Antibody variants against 7,8-dihydroneopterin aldolase

The starting design is an antibody Fv that sits across strands, loops and a helix of 7,8-dihydroneopterin aldolase from Gammaproteobacteria. All structures and binding outcomes here are computed predictions, not measurements.

Target sequence: MFWSSSVATIFIEQLCVETLIGIHDWERKVPQALYFDIEAEADISAAAKSDSIDDALNYTAMAEAIEQFVYESKRLLLESLVQDLAAYLLKQFTAVQNLQITVRKPQAIAAADCAGIRVQVSRN

Starting design: VH: EVQLVESGGGLVKPGGSLRLSCAASGFTISNYRMNWVRQAPGKGLEWVSSISKRRGWTYYPDSLKGRFTISRDSAKNSLYLQMNSLRADDTAVYYCARGPLSIDRRTLGVLQYWGQGTLVTVSS VL: QPVLTQPPSVSGAPGQRITISCTGSSSNTRRQGHVHWYQQLPGTAPKLLIYGDNKRASGVPDRFSGSKSGTSASLAITGLQAEDEADYYCQSADLGIARILTFGTGTKVTVL

Predicted structure:
Amino acid sequence: MFWSSSVATIFIEQLCVETLIGIHDWERKVPQALYFDIEAEADISAAAKSDSIDDALNYTAMAEAIEQFVYESKRLLLESLVQDLAAYLLKQFTAVQNLQITVRKPQAIAAADCAGIRVQVSRN
Amino acid sequence: EVQLVESGGGLVKPGGSLRLSCAASGFTISNYRMNWVRQAPGKGLEWVSSISKRRGWTYYPDSLKGRFTISRDSAKNSLYLQMNSLRADDTAVYYCARGPLSIDRRTLGVLQYWGQGTLVTVSS
Amino acid sequence: QPVLTQPPSVSGAPGQRITISCTGSSSNTRRQGHVHWYQQLPGTAPKLLIYGDNKRASGVPDRFSGSKSGTSASLAITGLQAEDEADYYCQSADLGIARILTFGTGTKVTVL
């Protein structure tokens, strides 16, 4: 007999992080709000069995990790930021198998609501 | 229990200076966006200044730039407002207010907890 | 400079429903954030009532509700009570450069 694992999508919507981002002189001095959507596919089998927060994928801890990473970033480009953030989250949250990150920058284009980058990465 | 207690208000002559304090308890001040908001007698609420969590980026309306300086002291868990070149129209109750722990698009700019305020009177 | 305009006053009898509007003046600003509402009882500090257009803060009775359509937000109070007599302020922030907070002009609610 074979047993299924429990796989779920954990998500964070519109997490706001202020940081210095962009190449223009004013962007190096004035923080901008970036908005992150995270979708993480994870095996939740241990947490489902144990009903223990220690076994669960902690979306609060993930949000805090994103904030710290983005806050400490010295990157100029959204592309670099989001690629490295994805790698960082996979390293820190080993239960995550697939990760999609969307970052939106509302200040990027005056005539648009935002411009942004979306990446999708897998553990292997 | 979250508490914010302002102090340092009083009577000051035009051109003078005053430093307001806000003692925080029940949370670590550097983990939250902190704000000053004022209210002239019989008037509405007016945003005065903000300081970002962690990095401590400071923000002011254009009308107050150069006269007011927000700061915090993590060791004393306190927020400050240095007010210089005071004018009669700076007469107000000054409130200390805290933002939420995590900021997303829906909670951006929320002032979740408020102190009781301290009165500043600028008069000859 | 962004302006959030509220009626100066609104009145109602006990048990009635009243609404308070909050209207943004800048139709060309794409970065106006969600609207938050504060109650200020006489002689007291403001208290968060509604955030994110329509979410009640902890401990706020469900007779208080918020909504937003376009650049206009509304606070509704149903079952109006004498204790609701207060000043009410809307507020938002700039979505892009989240350093600007704007309060509405304020509305005095009188219970008849």

Binder residues carry H: (heavy) or L: (light) and are numbered sequentially along each chain; target residues have no prefix.

In CDR-H3, H:Ile103 and H:Arg105 form backbone hydrogen bonds with strand residues Cys16 and Gln14. Further along, Glu18 meets H:Arg33, H:Trp57 and H:Tyr59. On the helix, H:Lys53 pairs with Glu67, while H:Arg54 and H:Arg55 lie against Tyr71. The light chain reaches Ala33, Tyr35 and the loop around Ala111. Each round starts from the parent sequence, the best design so far.

Problem 1. What is the predicted binding outcome of H:Trp57Phe + L:Ala98Gly?

Solution. A reduction, so the parent sequence stays. H:Trp57 in CDR-H2 covers Glu18, Thr19 and Pro31, while L:Ala98 in CDR-L3 only grazes Glu18 and Ala33. The variant cannot be placed reliably on the target. A smaller ring or a floppier loop could be responsible.

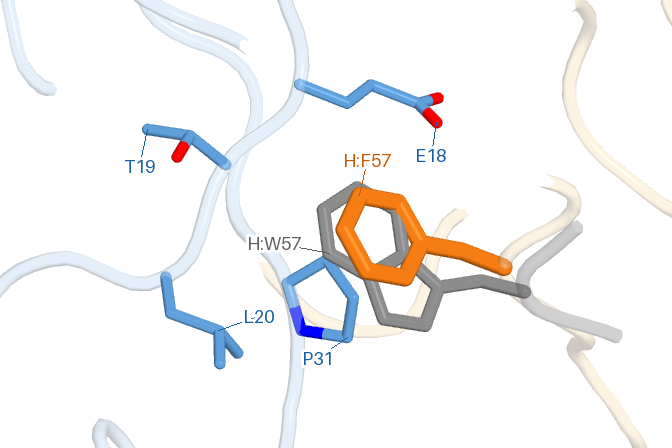
H:Trp57Phe near Glu18, Thr19 and Pro31, with the old side chain gray, the new one orange and target residues blue. Throughout, dashed lines are the polar contacts of just the one model drawn; some don't hold up in repeat predictions, and the text doesn't count them.

Problem 2. In predicted binding, is H:Arg54Val + L:Ala98Lys an improvement or a regression over the parent sequence?

Solution. A regression, and neither substitution is kept. H:Arg54 in CDR-H2 rests against Tyr71. Valine shortens that side chain, while lysine puts length and charge where L:Ala98 hardly meets the target. The variant's position is uncertain, so its contacts cannot explain the loss.

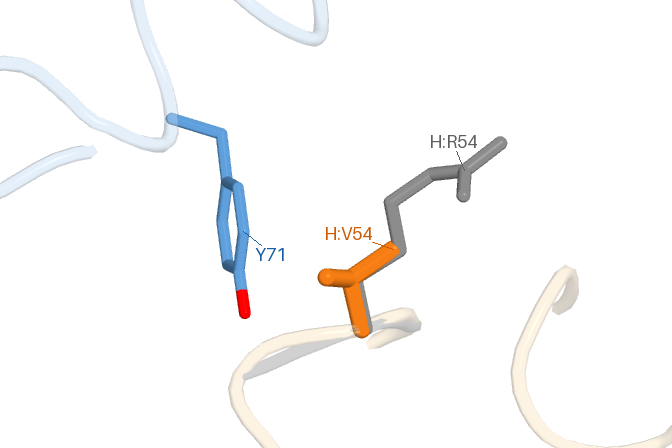
H:Arg54Val beside Tyr71, with the variant laid onto the earlier design's pose.

Problem 3. What is the expected binding outcome of H:Ile103Tyr + L:Arg30Val?

Solution. Probably diminished binding; the parent sequence stands. H:Ile103 sits against Cys16, and L:Arg30 in CDR-L1 hydrogen-bonds to the Ala111 backbone and forms a salt bridge with Asp113. No dependable arrangement emerges for the variant. Valine cannot supply arginine's polar interactions, and tyrosine may be too bulky beside the strand.

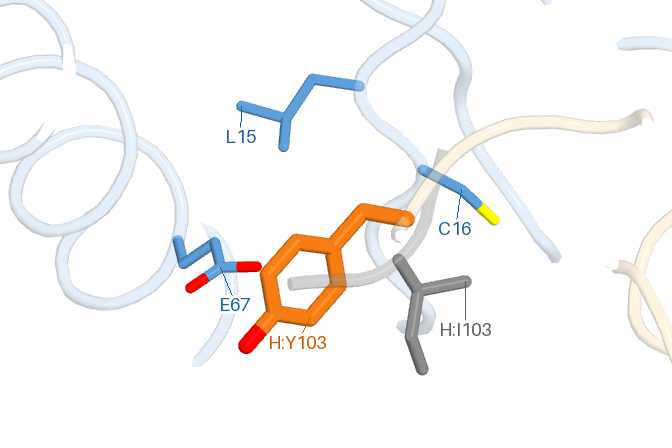
H:Ile103Tyr with Leu15, Cys16 and Glu67.

Problem 4. Suppose I am considering ordering H:Ser102Phe. Is it predicted to bind better or worse than the parent sequence?

Solution. Far better, and it becomes the parent sequence. H:Ser102 in CDR-H3 has no lasting contact, whereas phenylalanine reaches Leu15 on the strand and Thr60, Ala63, Glu64 and Glu67 on the helix. H:Lys53 also gains contact with Tyr71. The ring probably fills space between strand and helix, burying nonpolar surface that includes the glutamates' carbon stems.

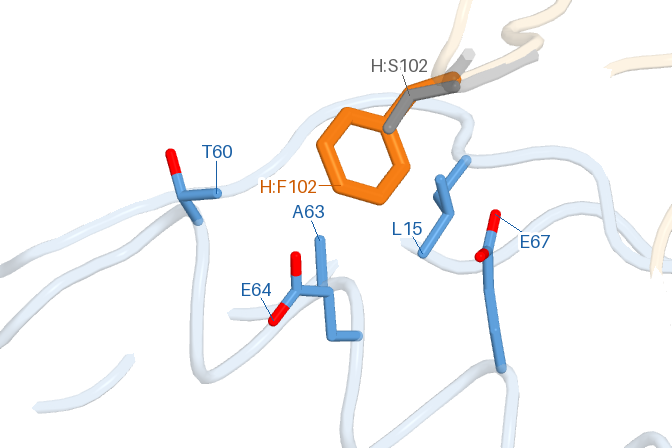
H:Ser102Phe among Leu15, Thr60, Ala63, Glu64 and Glu67.

Problem 5. What does H:Arg55Gly + L:Ile97Trp do to predicted binding?

Solution. No meaningful shift, so neither is kept. In CDR-L3, L:Ile97 touches Gln107, and tryptophan extends to Trp26, Val30 and Gln32 as well. In CDR-H2, glycine gives up the packing and hydrogen bond between H:Arg55 and Tyr71, and H:Lys53 also leaves that tyrosine. Gain and loss may cancel, or both may matter little.

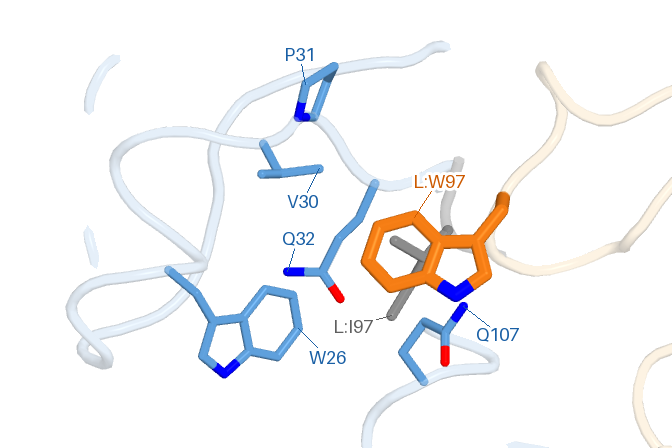
L:Ile97Trp with Trp26, Val30, Gln32 and Gln107.

Problem 6. Is H:Ile103Val + H:Asp104Thr an improvement or a regression in modelled binding?

Solution. An improvement, and both are carried forward. The contacts do not explain it: H:Val103 keeps the backbone bond and packing with Cys16, and H:Thr104 lies against Gln14 as aspartate does. Removing a negative charge may suit this acidic target, or threonine may favor an extended backbone, but this round cannot separate the substitutions.

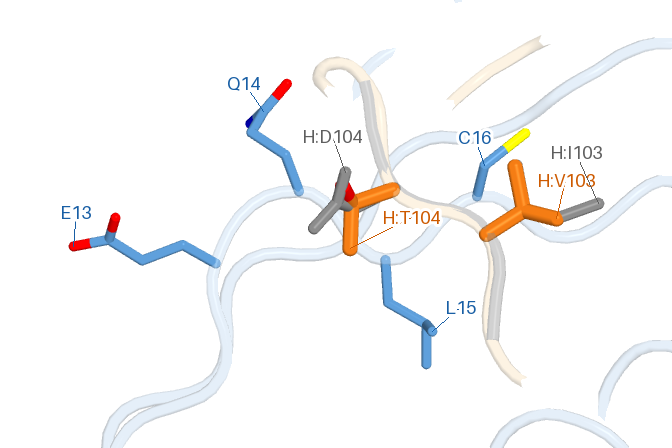
H:Ile103Val + H:Asp104Thr alongside Glu13, Gln14, Leu15 and Cys16.

Problem 7. What binding outcome is expected from H:Arg54Val + L:Ile97Phe?

Solution. Probably unchanged binding, and the parent sequence stays. H:Val54 still meets Tyr71, so arginine seems dispensable here. L:Ile97 now touches Trp26, Val30, Gln32 and Gln107 in the parent sequence, and phenylalanine retains all but Gln32. H:Thr104 loses contact with Gln14, with no evident overall cost.

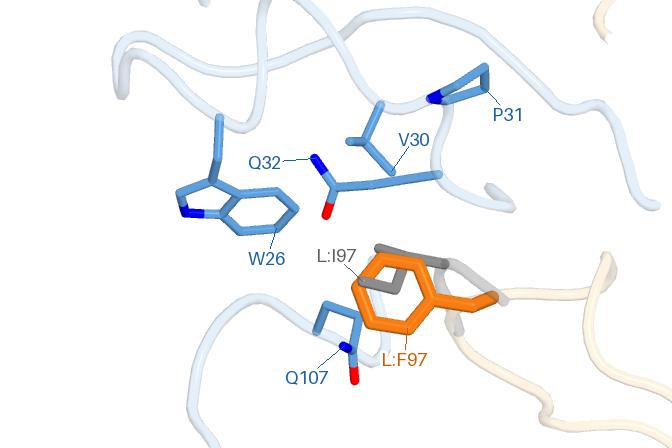
L:Ile97Phe near Trp26, Val30, Gln32 and Gln107.

Problem 8. If I order H:Val103Phe + L:Ile97Asn, should I expect better or worse binding?

Solution. Worse; predicted binding drops and the pair is set aside. H:Phe103 keeps the backbone bond to Cys16 but loses the packing, and the polar L:Asn97 no longer holds the patch around Trp26 and Val30. Either loss of nonpolar contact could account for the drop.

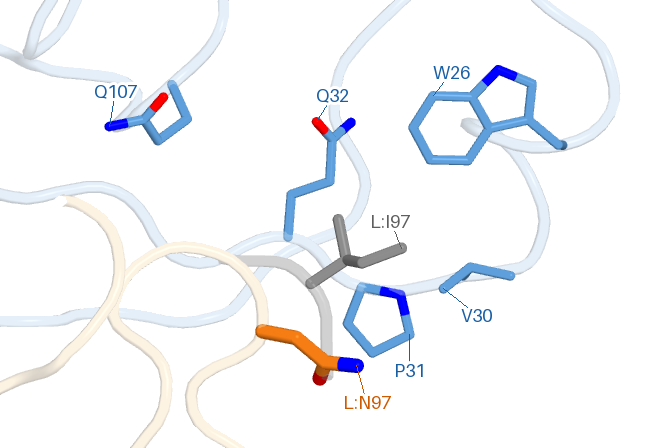
L:Ile97Asn with Trp26, Val30, Gln32 and Gln107.

Problem 9. What is the computed binding outcome of H:Val103Ile?

Solution. No meaningful shift, so valine stays. Both beta-branched residues sit against Cys16 and preserve the backbone bond. Since this undoes half of round 6 without a penalty, H:Asp104Thr is the likelier source of that gain.

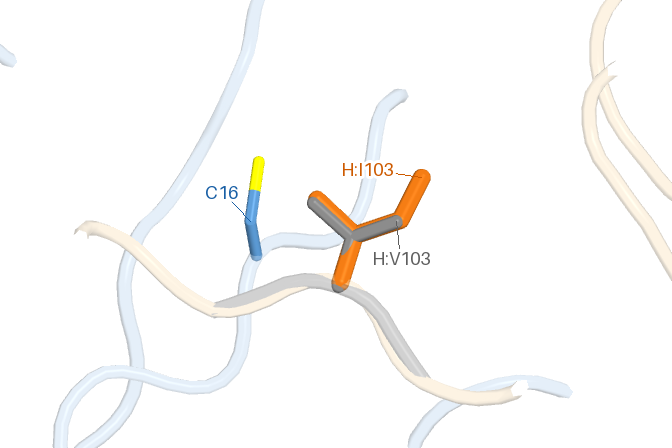
H:Val103Ile beside Cys16.

Problem 10. For predicted binding, is L:Leu95Phe an improvement or a regression?

Solution. Neither; it performs on par, and leucine remains. This CDR-L3 residue hydrogen-bonds to Tyr35 through its own backbone, which both variants can offer. Phenylalanine adds packing against Tyr35, apparently to little benefit.

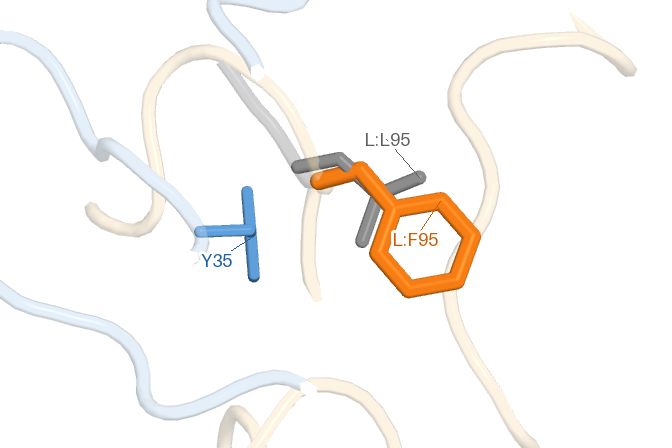
L:Leu95Phe beside Tyr35.

Problem 11. What is the expected effect of L:Ile97Val on binding?

Solution. Probably none, and isoleucine is retained. The shorter valine keeps Trp26 and Gln32 but lets go of Val30 and Gln107. Together with the tryptophan and phenylalanine variants, this suggests that the patch accepts hydrophobic side chains of many sizes.

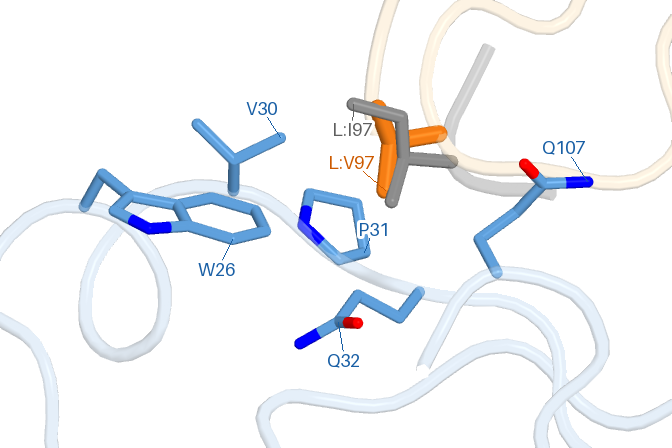
L:Ile97Val near Trp26, Val30, Gln32 and Gln107.

Problem 12. I am weighing an order for H:Phe102Tyr + H:Arg105Gln. Is its predicted binding better or worse?

Solution. Far worse, so the parent sequence stands. H:Phe102 nestles between strand and helix, while H:Arg105 bonds to the Gln14 backbone and lies against Gln14 and Tyr35. The variant has no trustworthy placement. Tyrosine's hydroxyl may be hard to bury, and glutamine lacks arginine's reach and charge; either or both could be at fault.

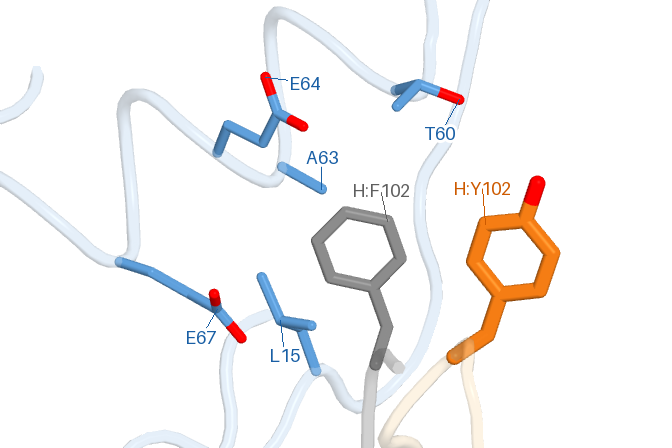
H:Phe102Tyr laid onto the earlier design's pose, with Leu15, Thr60, Ala63, Glu64 and Glu67.

Problem 13. What is the modelled binding outcome of H:Leu108Val + L:Arg99Gly?

Solution. An improvement, and both join the parent sequence. In CDR-H3, H:Leu108 only brushes Cys16 and Tyr35, whereas valine settles against them. In CDR-L3, glycine gives up the salt bridge from L:Arg99 to Glu18, and L:Ala98 comes into contact with that glutamate. Some light-chain packing at Gln107 and Asp113 disappears. Smaller side chains may let the loops seat more comfortably, though neither substitution is tested alone.

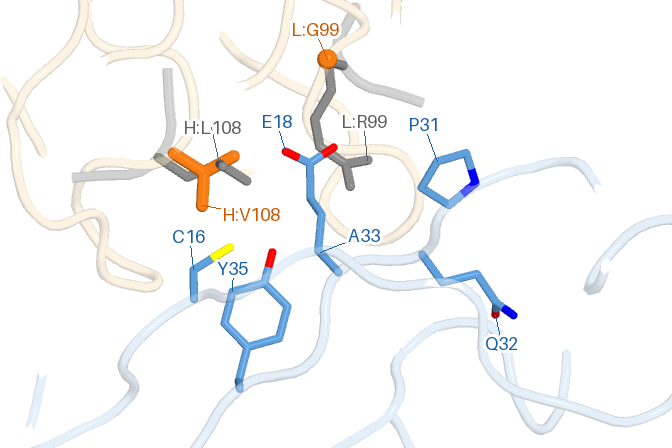
H:Leu108Val + L:Arg99Gly with Cys16, Glu18, Ala33 and Tyr35.

Problem 14. Does H:Trp57Phe + H:Val103Ile improve on the parent sequence in predicted binding, or fall behind?

Solution. Neither; it is on par and is not kept. H:Phe57 holds Glu18, Thr19 and Pro31 and adds Leu20 and Tyr71, while H:Ile103 meets Cys16 as valine does. The smaller ring is tolerated here, so the loss in round 1 may reflect L:Ala98Gly or the different parent sequence.

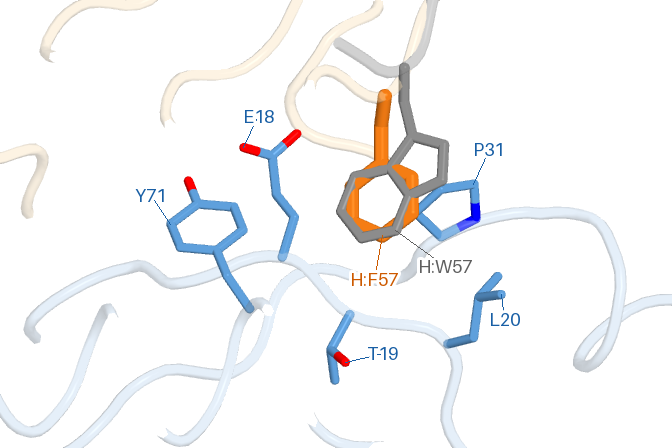
H:Trp57Phe among Glu18, Thr19, Leu20, Pro31 and Tyr71.

Problem 15. What is the expected binding outcome of H:Ser52Lys?

Solution. Probably diminished binding, so serine stays. H:Ser52 in CDR-H2 scarcely reaches Glu18. Lysine presses against Glu18 and Tyr71 but forms no salt bridge. It may crowd the site, or bury a charge beside a glutamate already paired with H:Arg33.

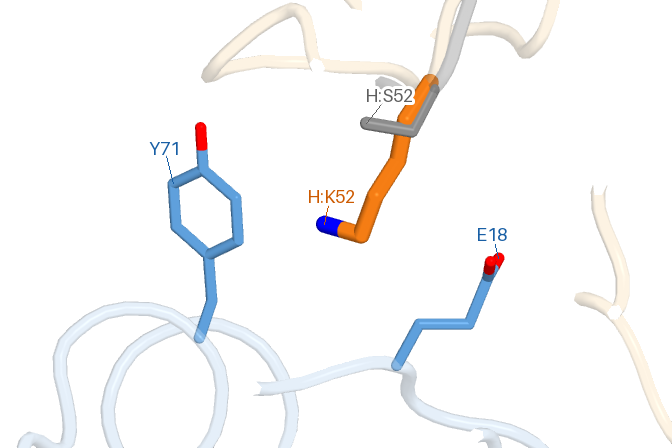
H:Ser52Lys with Glu18 and Tyr71.

Problem 16. Before I order H:Arg55Trp + L:Ala98Arg, is it predicted to bind better or worse?

Solution. Worse, and neither is adopted. The contacts do not explain this. H:Arg55 lies on Tyr71 near the like-charged Lys74; tryptophan removes that charge, hydrogen-bonds to the Tyr71 backbone and reaches Glu72. Where L:Ala98 simply touches Glu18, arginine adds a salt bridge and contacts with Cys16 and Ala33. Accommodating the extra bulk may cost more than these interactions return.

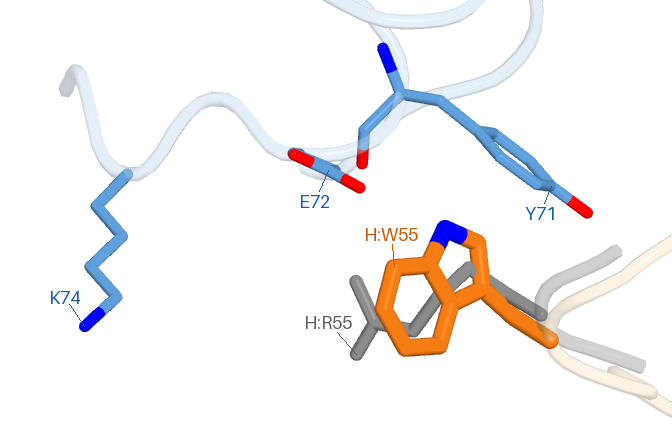
H:Arg55Trp near Tyr71, Glu72 and Lys74.

The best design overall comes from round 13 and carries H:Ser102Phe + H:Ile103Val + H:Asp104Thr + H:Leu108Val + L:Arg99Gly. It is predicted to bind far better than the starting design, with a confidently modelled interface.

Final design: VH: EVQLVESGGGLVKPGGSLRLSCAASGFTISNYRMNWVRQAPGKGLEWVSSISKRRGWTYYPDSLKGRFTISRDSAKNSLYLQMNSLRADDTAVYYCARGPLFVTRRTVGVLQYWGQGTLVTVSS VL: QPVLTQPPSVSGAPGQRITISCTGSSSNTRRQGHVHWYQQLPGTAPKLLIYGDNKRASGVPDRFSGSKSGTSASLAITGLQAEDEADYYCQSADLGIAGILTFGTGTKVTVL

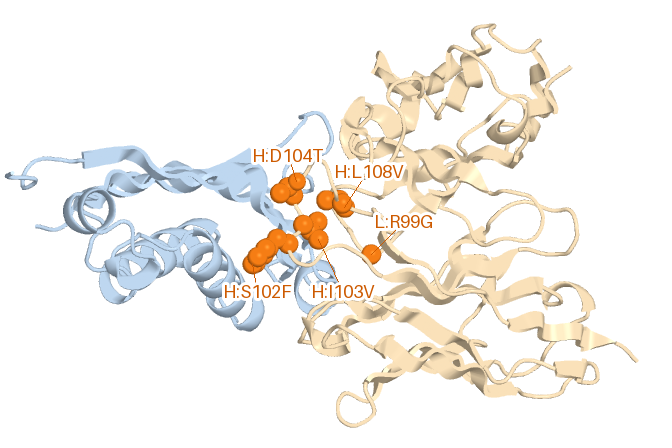
The final complex, with the target pale blue, the binder pale orange and side chains that differ from the start as orange spheres.

What does this target want from a binder? The predictions favor a CDR-H3 that pairs its backbone with Gln14 and Cys16 and places H:Phe102 between Leu15 and the helix. They favor valine or isoleucine at H:103, probably threonine over aspartate at H:104, and the smaller pair H:Val108 and L:Gly99. The best design also retains H:Arg105 against Tyr35 and salt bridges from H:Arg33, H:Lys53 and L:Arg30 to Glu18, Glu67 and Asp113, respectively, although none is tested alone. An aromatic ring at H:57 and hydrophobic residues at L:95 and L:97 fit, with some freedom of size.

The predictions disfavor lysine at H:52. On the less certain evidence of paired substitutions, they also argue against aromatic rings at H:103, asparagine at L:97, valine at L:30, glycine or long basic residues at L:98, and especially H:Phe102Tyr + H:Arg105Gln. Around Glu18 in particular, added positive charge and extra contact do not by themselves bring better predicted binding.